Our target was a phosphoribosyltransferase domain-containing protein from the Patescibacteria group, and the binder was a minibinder of 67 residues. All the structures here were computed, and so were the judgments of better or worse at the interface; nothing was measured.

Target sequence: MNMLSIEDTNRMSWNEVDECKDRLFKQIEAEFTDPESLIIAPLLRTGGIVGGMLSIKLRAVQMLPLQFKYLYNPTKISQLLSIPDFLAEVPSPMNVVLCEGNTSSGSTAIKASAAIREKYPHAKVYLATLTKVFGGPEELEGIEKIFYGRQTDEGFKATAEEKESLDLREGVTVFPWENADDELSDLNA

Starting binder sequence: MSEEEKKKELLAIMFLLRKHKFQLEFILFKLEQDEDDEDNEEEIEDVEAQIEVVEELMEIVQEMLNQ

Predicted complex (target, then binder):
Amino acid sequence: MNMLSIEDTNRMSWNEVDECKDRLFKQIEAEFTDPESLIIAPLLRTGGIVGGMLSIKLRAVQMLPLQFKYLYNPTKISQLLSIPDFLAEVPSPMNVVLCEGNTSSGSTAIKASAAIREKYPHAKVYLATLTKVFGGPEELEGIEKIFYGRQTDEGFKATAEEKESLDLREGVTVFPWENADDELSDLNA
Amino acid sequence: MSEEEKKKELLAIMFLLRKHKFQLEFILFKLEQDEDDEDNEEEIEDVEAQIEVVEELMEIVQEMLNQ
Repeated sequence: MNMLSIEDTNRMSWNEVDECKDRLFKQIEAEFTDPESLIIAPLLRTGGIVGGMLSIKLRAVQMLPLQFKYLYNPTKISQLLSIPDFLAEVPSPMNVVLCEGNTSSGSTAIKASAAIREKYPHAKVYLATLTKVFGGPEELEGIEKIFYGRQTDEGFKATAEEKESLDLREGVTVFPWENADDELSDLNA
Repeated sequence: MSEEEKKKELLAIMFLLRKHKFQLEFILFKLEQDEDDEDNEEEIEDVEAQIEVVEELMEIVQEMLNQ
């Protein structure tokens, strides 16, 4: 089963997104006594919607949007675009919450954290993701904690008991703002 | 979530995206004013790419608002 098709996707409704957002908010609120001081760092493009949702709900006004692009030299690599001086002030402690829609290997988050910590050496970096791939890493280099709304079994490898106890969804998540054909094309590349 | 609540959230997200785009455009303006700094060409291309991505996301959010 090497190629993914539309039958391997799980289109997520807006109500399901809202449920995941509420779960993320509760986890973050439990972790931080002053969530308004958090710096929201969306990993654009799709993390921008998640970052916006969390910024609004947490009343966290400072944002540090980040983006990666792919380069081909000689193999495909991802490169973080430069981090402009977006912050009006750097809070102390400096807690940065990276935002993603779906997190698989966490490689993008690891690279983003490294770049943030290079620019802001005292930053503590966290990851908030609407969905996290089941079986992926529980800890990521440079990430203090991972908050997620639910896990997804993109590999169809969870048992029935695991699906129930972990509230798993099967298939590749397609968010309401995404095109399934584009997501399948990217994954099959 | 009600349709009204969804629209309010999307409008707030659009506002944040517009703010981010404005910040990038200001950075680009400053980089372009320094015509003698040959080292900033990569930075200009980098910021232009970021603006394009923000514009694409804004188009997506606008389409959701138009529904």

The starting design laid two helices against the target. On helix 1, the binder's Lys6 rested on the target's Trp14, Glu9 formed a salt bridge with Lys21 and touched Met53, and Ala12 and Ile13 sat against Ile56 and Gly52. Further along, His20, Gln23, Leu24 and Ile27 gathered around Phe86. On helix 2, Asp46 and Gln50 met the target's Leu81 and Ser82, Val53 lay over Leu44, Arg45 and Gln67, and Glu56 formed a salt bridge with Arg45. Leu57, Ile60 and Met64 continued the contact toward Gly48, Ile49, Trp14 and Trp177. This design was the first baseline, and each mutant was compared with the best design so far.

The first mutant carried H20N. The substitution was predicted to be unfavorable for binding, so the baseline stayed as it was. His20, on helix 1, had packed against the target's Pro65 and Phe86. The model did not place the mutant confidently, so no contacts could be read for Asn20. Asparagine is smaller than histidine and has no ring, which may have left those two residues poorly covered.

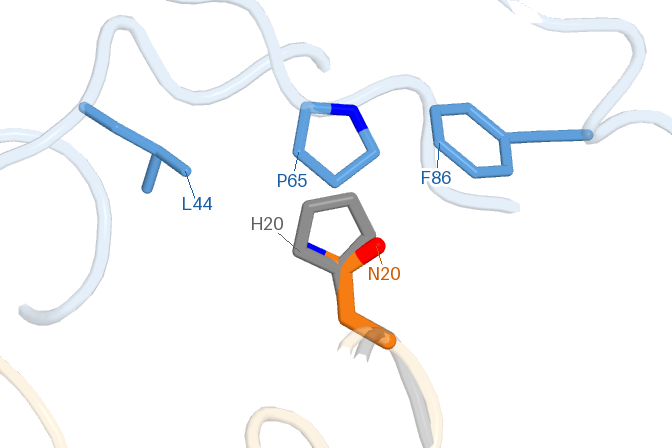
H20N beside the target's Leu44, Pro65 and Phe86, with the variant laid onto the earlier design's pose; the old side chain is gray, the new one orange and the target's residues blue. These views use one predicted model apiece and draw its polar contacts as dashes; a bond that most other predictions lack is treated as absent in the text.

The next mutant carried D46Q. What it did to binding, according to the prediction, was weaken it, and the baseline was kept. Asp46, on helix 2, had packed on the target's Leu81 and Ser82 and hydrogen-bonded to Ser82, both to its side chain and to its backbone. Glutamine is also polar, but it is longer and uncharged, and it may not have reproduced that close fit. Without a reliable pose for the mutant, this remained a guess.

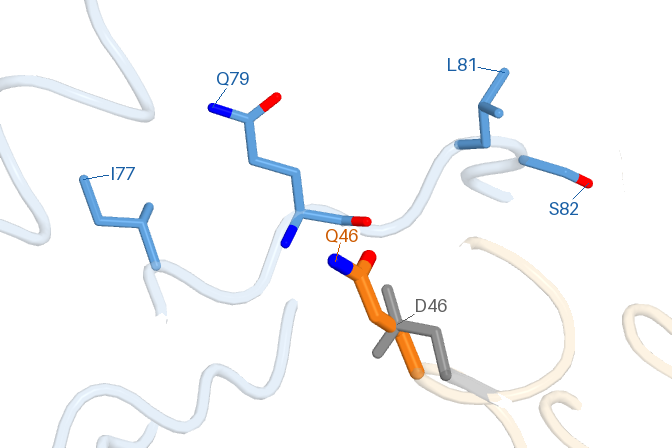
D46Q beside the target's Ile77, Gln79, Leu81 and Ser82.

The next mutant combined K6T, L10Y and E56I. The predicted change in binding was a large decrease, and the baseline was unchanged. Lys6 had rested on the target's Trp14, Leu10 had made only slight contact with that same tryptophan, and Glu56 had held Arg45 through a salt bridge. No trustworthy pose came back, so the new contacts were unknown. Isoleucine carries no charge and could not have paired with Arg45, which probably hurt, but the three substitutions came together and the loss could not be assigned to any one of them.

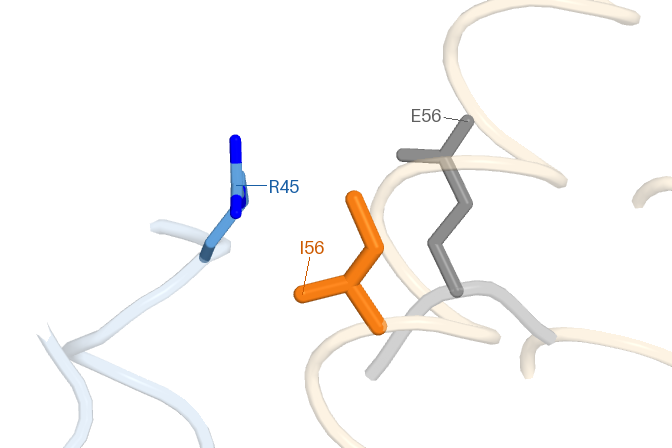
E56I beside the target's Arg45.

The next mutant combined L16K, D46V and Q50H. Together they were predicted to be favorable for binding, and this mutant became the new baseline. Leu16, on helix 1, had only grazed the target's Gly52, Ser55 and Met63. Lys16 hydrogen-bonded to the Ser55 side chain and to the backbone of Ser55 and Ala60, while also packing on Ser55, Ile56 and Met63. On helix 2, Val46 gave up the hydrogen bonds of Asp46 and packed on Ser82 and Pro84. Gln50 had touched Leu81 and bonded to the backbone of Ser82; His50 instead packed on Leu64, Pro65 and Pro84 and bonded to the backbone of Pro65.

The whole binder also shifted. Ile13 gained Met53, Ile27 gained Leu87 and Val53 gained Pro65, while Leu24 lost Phe86 and Leu57 lost Arg45. Valine may have suited position 46 because the new pose put it beside a proline, but neither the shift nor the gain could be credited to one substitution.

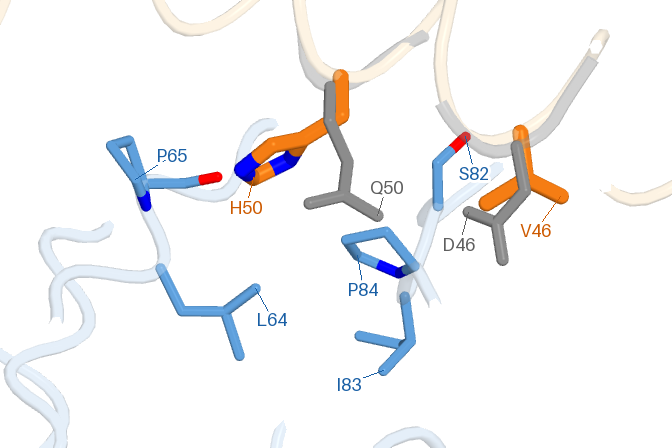
Q50H and D46V beside the target's Leu64, Pro65, Ser82, Ile83 and Pro84, with the old binder laid onto the new pose.

The next mutant carried L57F. What it did to binding, by prediction, was strengthen it, and Phe57 entered the baseline. Leu57, on helix 2, had packed on the target's Leu44, Gly48 and Pro65. Phe57 kept all of those and added Pro42 and Met63. This was a single substitution, so the gain belonged to it. The likely reason was size: the larger aromatic side chain covered more of a mostly nonpolar patch.

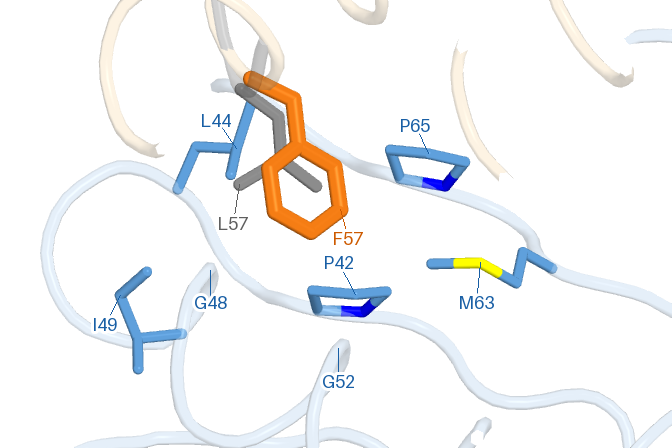
L57F beside the target's Pro42, Leu44, Gly48, Ile49, Gly52, Met63 and Pro65.

The next mutant combined A12L and E56G. The predicted change in binding was a large decrease, and the baseline stood. Position 12, on helix 1, packed on the target's Ile56 both before and after. Position 56 changed much more: Glu56 had a salt bridge with Arg45, whereas Gly56 had no lasting contact. Nearby, Lys16 lost its bond to the Ser55 backbone though it packed on Ser55, Val53 lost Leu66, and Phe57 lost Met63. Glycine has no side chain to offer Arg45, so the missing salt bridge was a plausible cause, but A12L could not be cleared of blame.

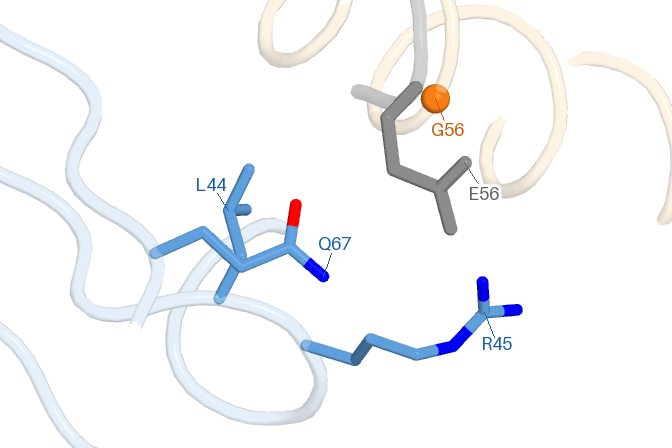
E56G beside the target's Leu44, Arg45 and Gln67.

The next mutant carried I27R. The substitution was predicted to be neutral for binding, and the baseline was not replaced. Ile27, on helix 1, had packed on the target's Leu87. Arg27 kept that contact and added a salt bridge with Asp85. Opposite charges explain the new pairing, but not why it brought no predicted benefit; the contacts left that open.

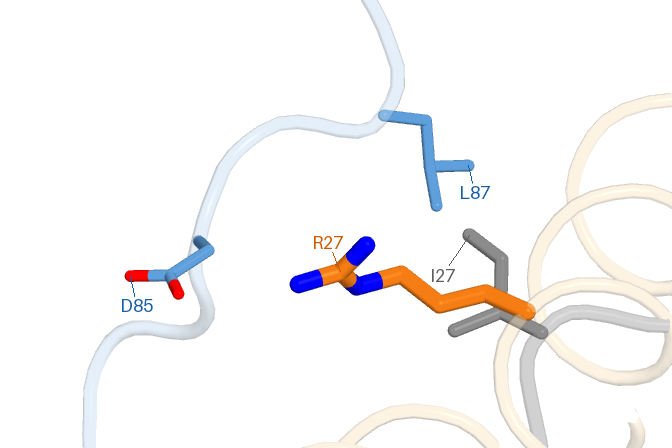
I27R beside the target's Asp85 and Leu87.

The next mutant combined E9A, A12L and E56Q. What they did to binding, in the model's estimate, was weaken it severely, so the baseline was retained. Glu9 had paired with the target's Lys21 and packed on Met53, Ala12 had packed on Ile56, and Glu56 had paired with Arg45. The mutant's pose was too uncertain to interpret. Two acidic side chains that had faced basic target residues were gone, which may have contributed, but the substitutions could not be separated.

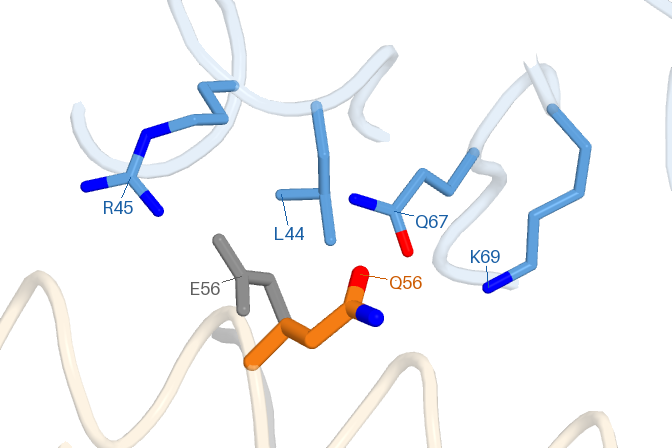
E56Q beside the target's Leu44, Arg45, Gln67 and Lys69, with the variant laid onto the earlier design's pose.

The next mutant combined K16Y and E56Q. The predicted change in binding was again a large decrease, and the baseline did not move. Lys16 had hydrogen-bonded to the target's Ser55, side chain and backbone, and to the backbone of Ala60, while packing on Ile56 and Met63. Glu56 had its salt bridge with Arg45. Once more, the model gave no dependable placement. Tyrosine is bulkier than lysine and lacks its charge, and glutamine cannot form a salt bridge, so either position may have been at fault.

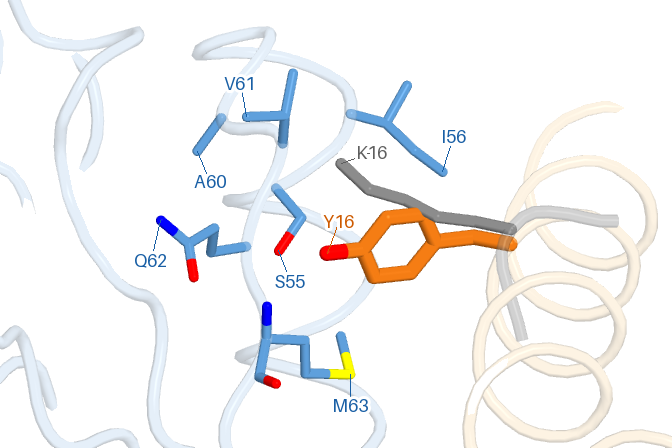
K16Y beside the target's Ser55, Ile56, Ala60, Val61, Gln62 and Met63.

The next mutant combined A49E and I60L. The pair was predicted to be favorable for binding, and both substitutions joined the baseline. Ala49, on helix 2, had no lasting target contact; Glu49 hydrogen-bonded to Ser82. Leu60 packed on the target's Arg45 and Ile49, just as Ile60 had. Elsewhere, the binder's Gln67 gained a hydrogen bond to the backbone of Pro176. The new polar contact at Ser82 was the clearest local change and may have helped, though the two substitutions were not tested apart.

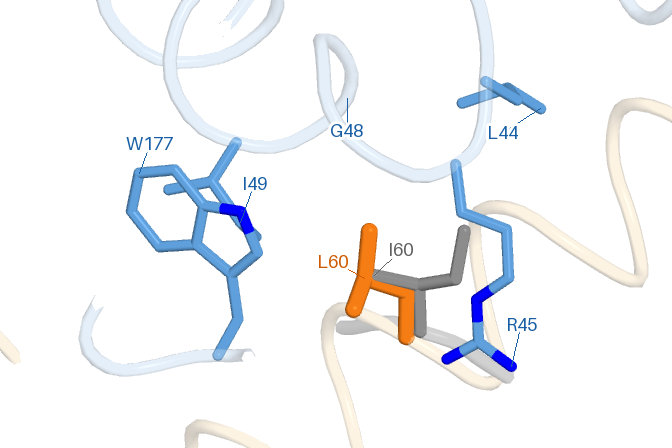
I60L beside the target's Leu44, Arg45, Gly48, Ile49 and Trp177.

The next mutant carried F57Y. What it did to binding, by prediction, was leave it about as it was, and the baseline kept Phe57. Tyr57 retained the packing on the target's Pro42, Leu44, Gly48, Met63 and Pro65, and added hydrogen bonds to the backbone of Gly48 and Gly52. Meanwhile, Glu9 lost its packing on Met53. Tyrosine is close to phenylalanine in size and is also aromatic, which probably explains why the packing survived. The added bonds brought no clear predicted gain.

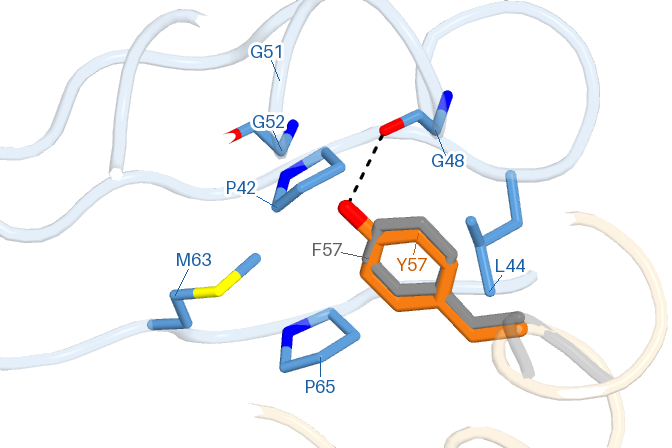
F57Y beside the target's Pro42, Leu44, Gly48, Gly51, Gly52, Met63 and Pro65.

The next mutant carried K16H. The predicted change in binding was a large decrease, and the baseline held. Lys16 had hydrogen-bonded to the side chain of the target's Ser55 and the backbone of Ala60, and had packed on Met63. His16 kept none of these and packed on Ile56 instead. Histidine is shorter than lysine and probably could not reach the same partners. Because this substitution stood alone, the loss was its own.

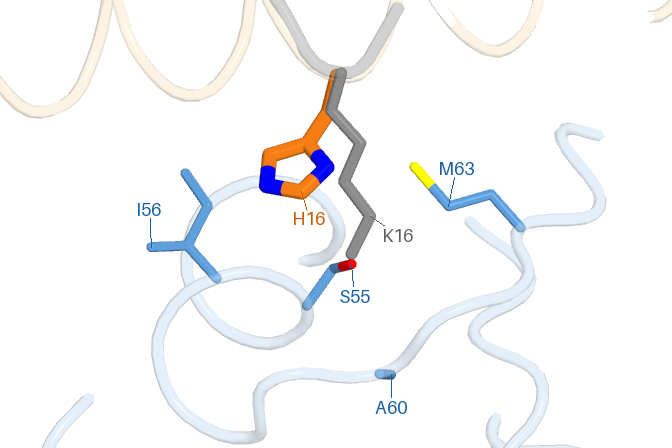
K16H beside the target's Ser55, Ile56, Ala60 and Met63.

The next mutant carried L10E. The substitution was predicted to be unfavorable for binding, and the baseline was unchanged. Leu10, on helix 1, had only brushed the target's Ile49, and Glu10 had no steady contact. Around it, Leu60 lost Ile49 and Gln67 lost its bond to the Pro176 backbone. In partial exchange, the binder's Leu65 packed on Trp14 and Ile49, and Gln67 packed on Trp177. An acidic side chain was probably a poor neighbor for nonpolar Ile49.

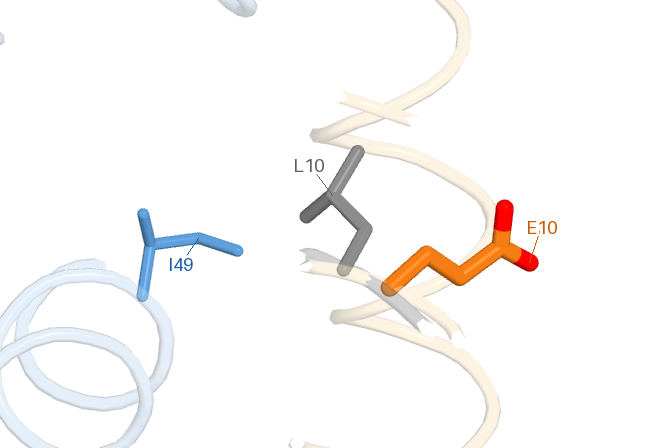
L10E beside the target's Ile49.

The next mutant combined L10I, E49Q and M64N. What they did to binding, as computed, was weaken it, and the baseline remained. Ile10 packed on the target's Trp14, and Gln49 kept the hydrogen bond to Ser82. Met64, on helix 2, had packed on Trp14, Ile49 and Trp177, but Asn64 kept only Ile49. The binder's Gln67 also lost its bond to the Pro176 backbone. Asparagine is smaller and more polar than methionine, so it may have covered the tryptophans poorly, though the three substitutions were not separated.

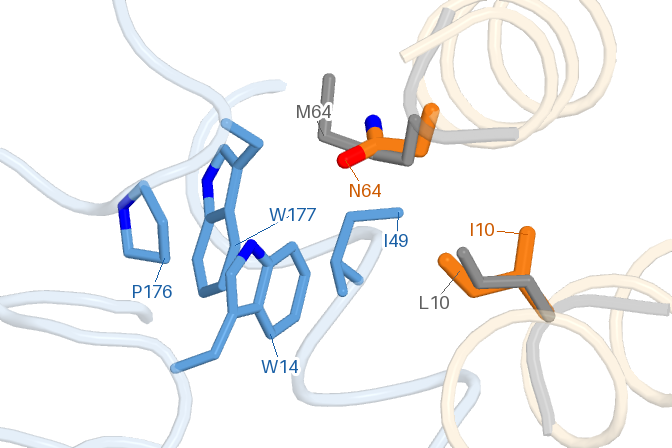
M64N and L10I beside the target's Trp14, Ile49, Pro176 and Trp177.

The next mutant combined E9M and K16H. The predicted change in binding was a large decrease, and the baseline was kept. Met9 packed on the target's Trp14 and Met53 but gave up the salt bridge of Glu9 with Lys21. His16 only skimmed Ser55, Ala60 and Met63, without the hydrogen bonds of Lys16. Ile13 moved from Met53 to Ile56, His20 gained a bond to the Met63 backbone, and Gln67 lost its bond to Pro176. K16H had been strongly unfavorable by itself, so it probably accounted for much of the loss; the share due to E9M was unknown.

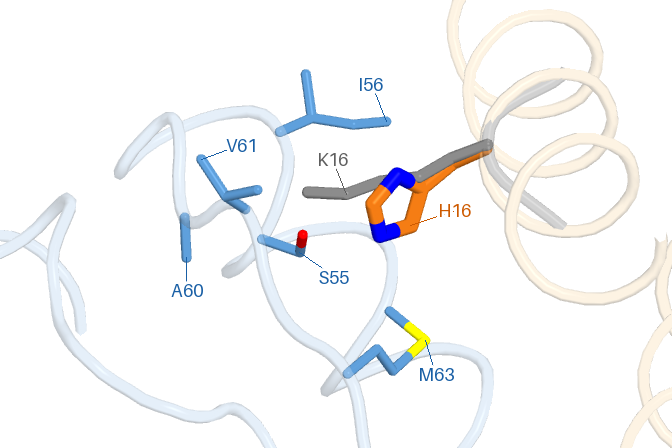
K16H beside the target's Ser55, Ile56, Ala60, Val61 and Met63.

The best design overall was therefore the baseline carrying L16K, D46V, Q50H, L57F, A49E and I60L. It was predicted to be far better than the starting design, with a confidently modelled interface.

Final binder sequence: MSEEEKKKELLAIMFKLRKHKFQLEFILFKLEQDEDDEDNEEEIEVVEEHIEVVEEFMELVQEMLNQ

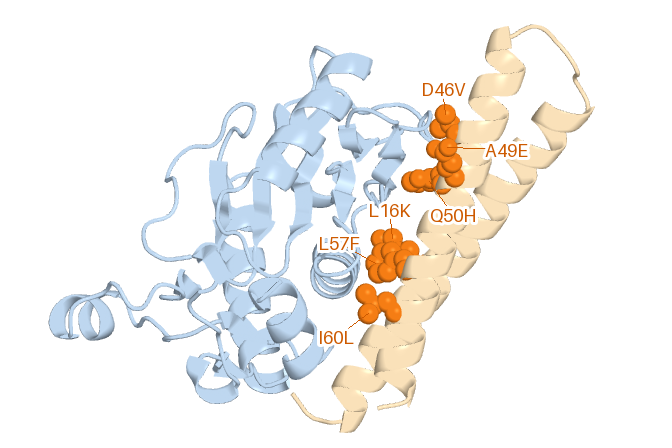
The whole final complex, with the target pale blue, the binder pale orange and the side chains that differ from the start shown as orange spheres.

What did this target want from a binder? The predictions favored a broad nonpolar surface edged with well-placed charges. At position 57, they favored a large aromatic side chain against the target's Pro42, Leu44, Gly48, Met63 and Pro65: phenylalanine beat leucine, and tyrosine did about as well as phenylalanine. At position 16, they favored a long, basic lysine that could hydrogen-bond around Ser55 and Ala60. Histidine was much worse there on its own, and tyrosine fared badly alongside another substitution.

Glutamate at position 56 looked worth keeping for its salt bridge with Arg45. Every mutant that replaced it was predicted to be far worse, but always with other substitutions present. Glu9, opposite Lys21, deserved the same caution for the same reason. Position 10 was best left as leucine, since glutamate was unfavorable there by itself. Met64 offered nonpolar cover for Trp14 and Trp177, although its replacement was never isolated.

Near Ser82 and Pro84, valine at 46, histidine at 50 and glutamate at 49 all belonged to the best design, but their separate contributions were unknown. The broadest caution was that a new contact did not guarantee a gain: the added salt bridge of I27R and the added hydrogen bonds of F57Y both left predicted binding about the same. The predictions favored keeping the established anchors first, then filling nonpolar gaps, and avoiding short or poorly matched side chains where a long or charged one already had a partner.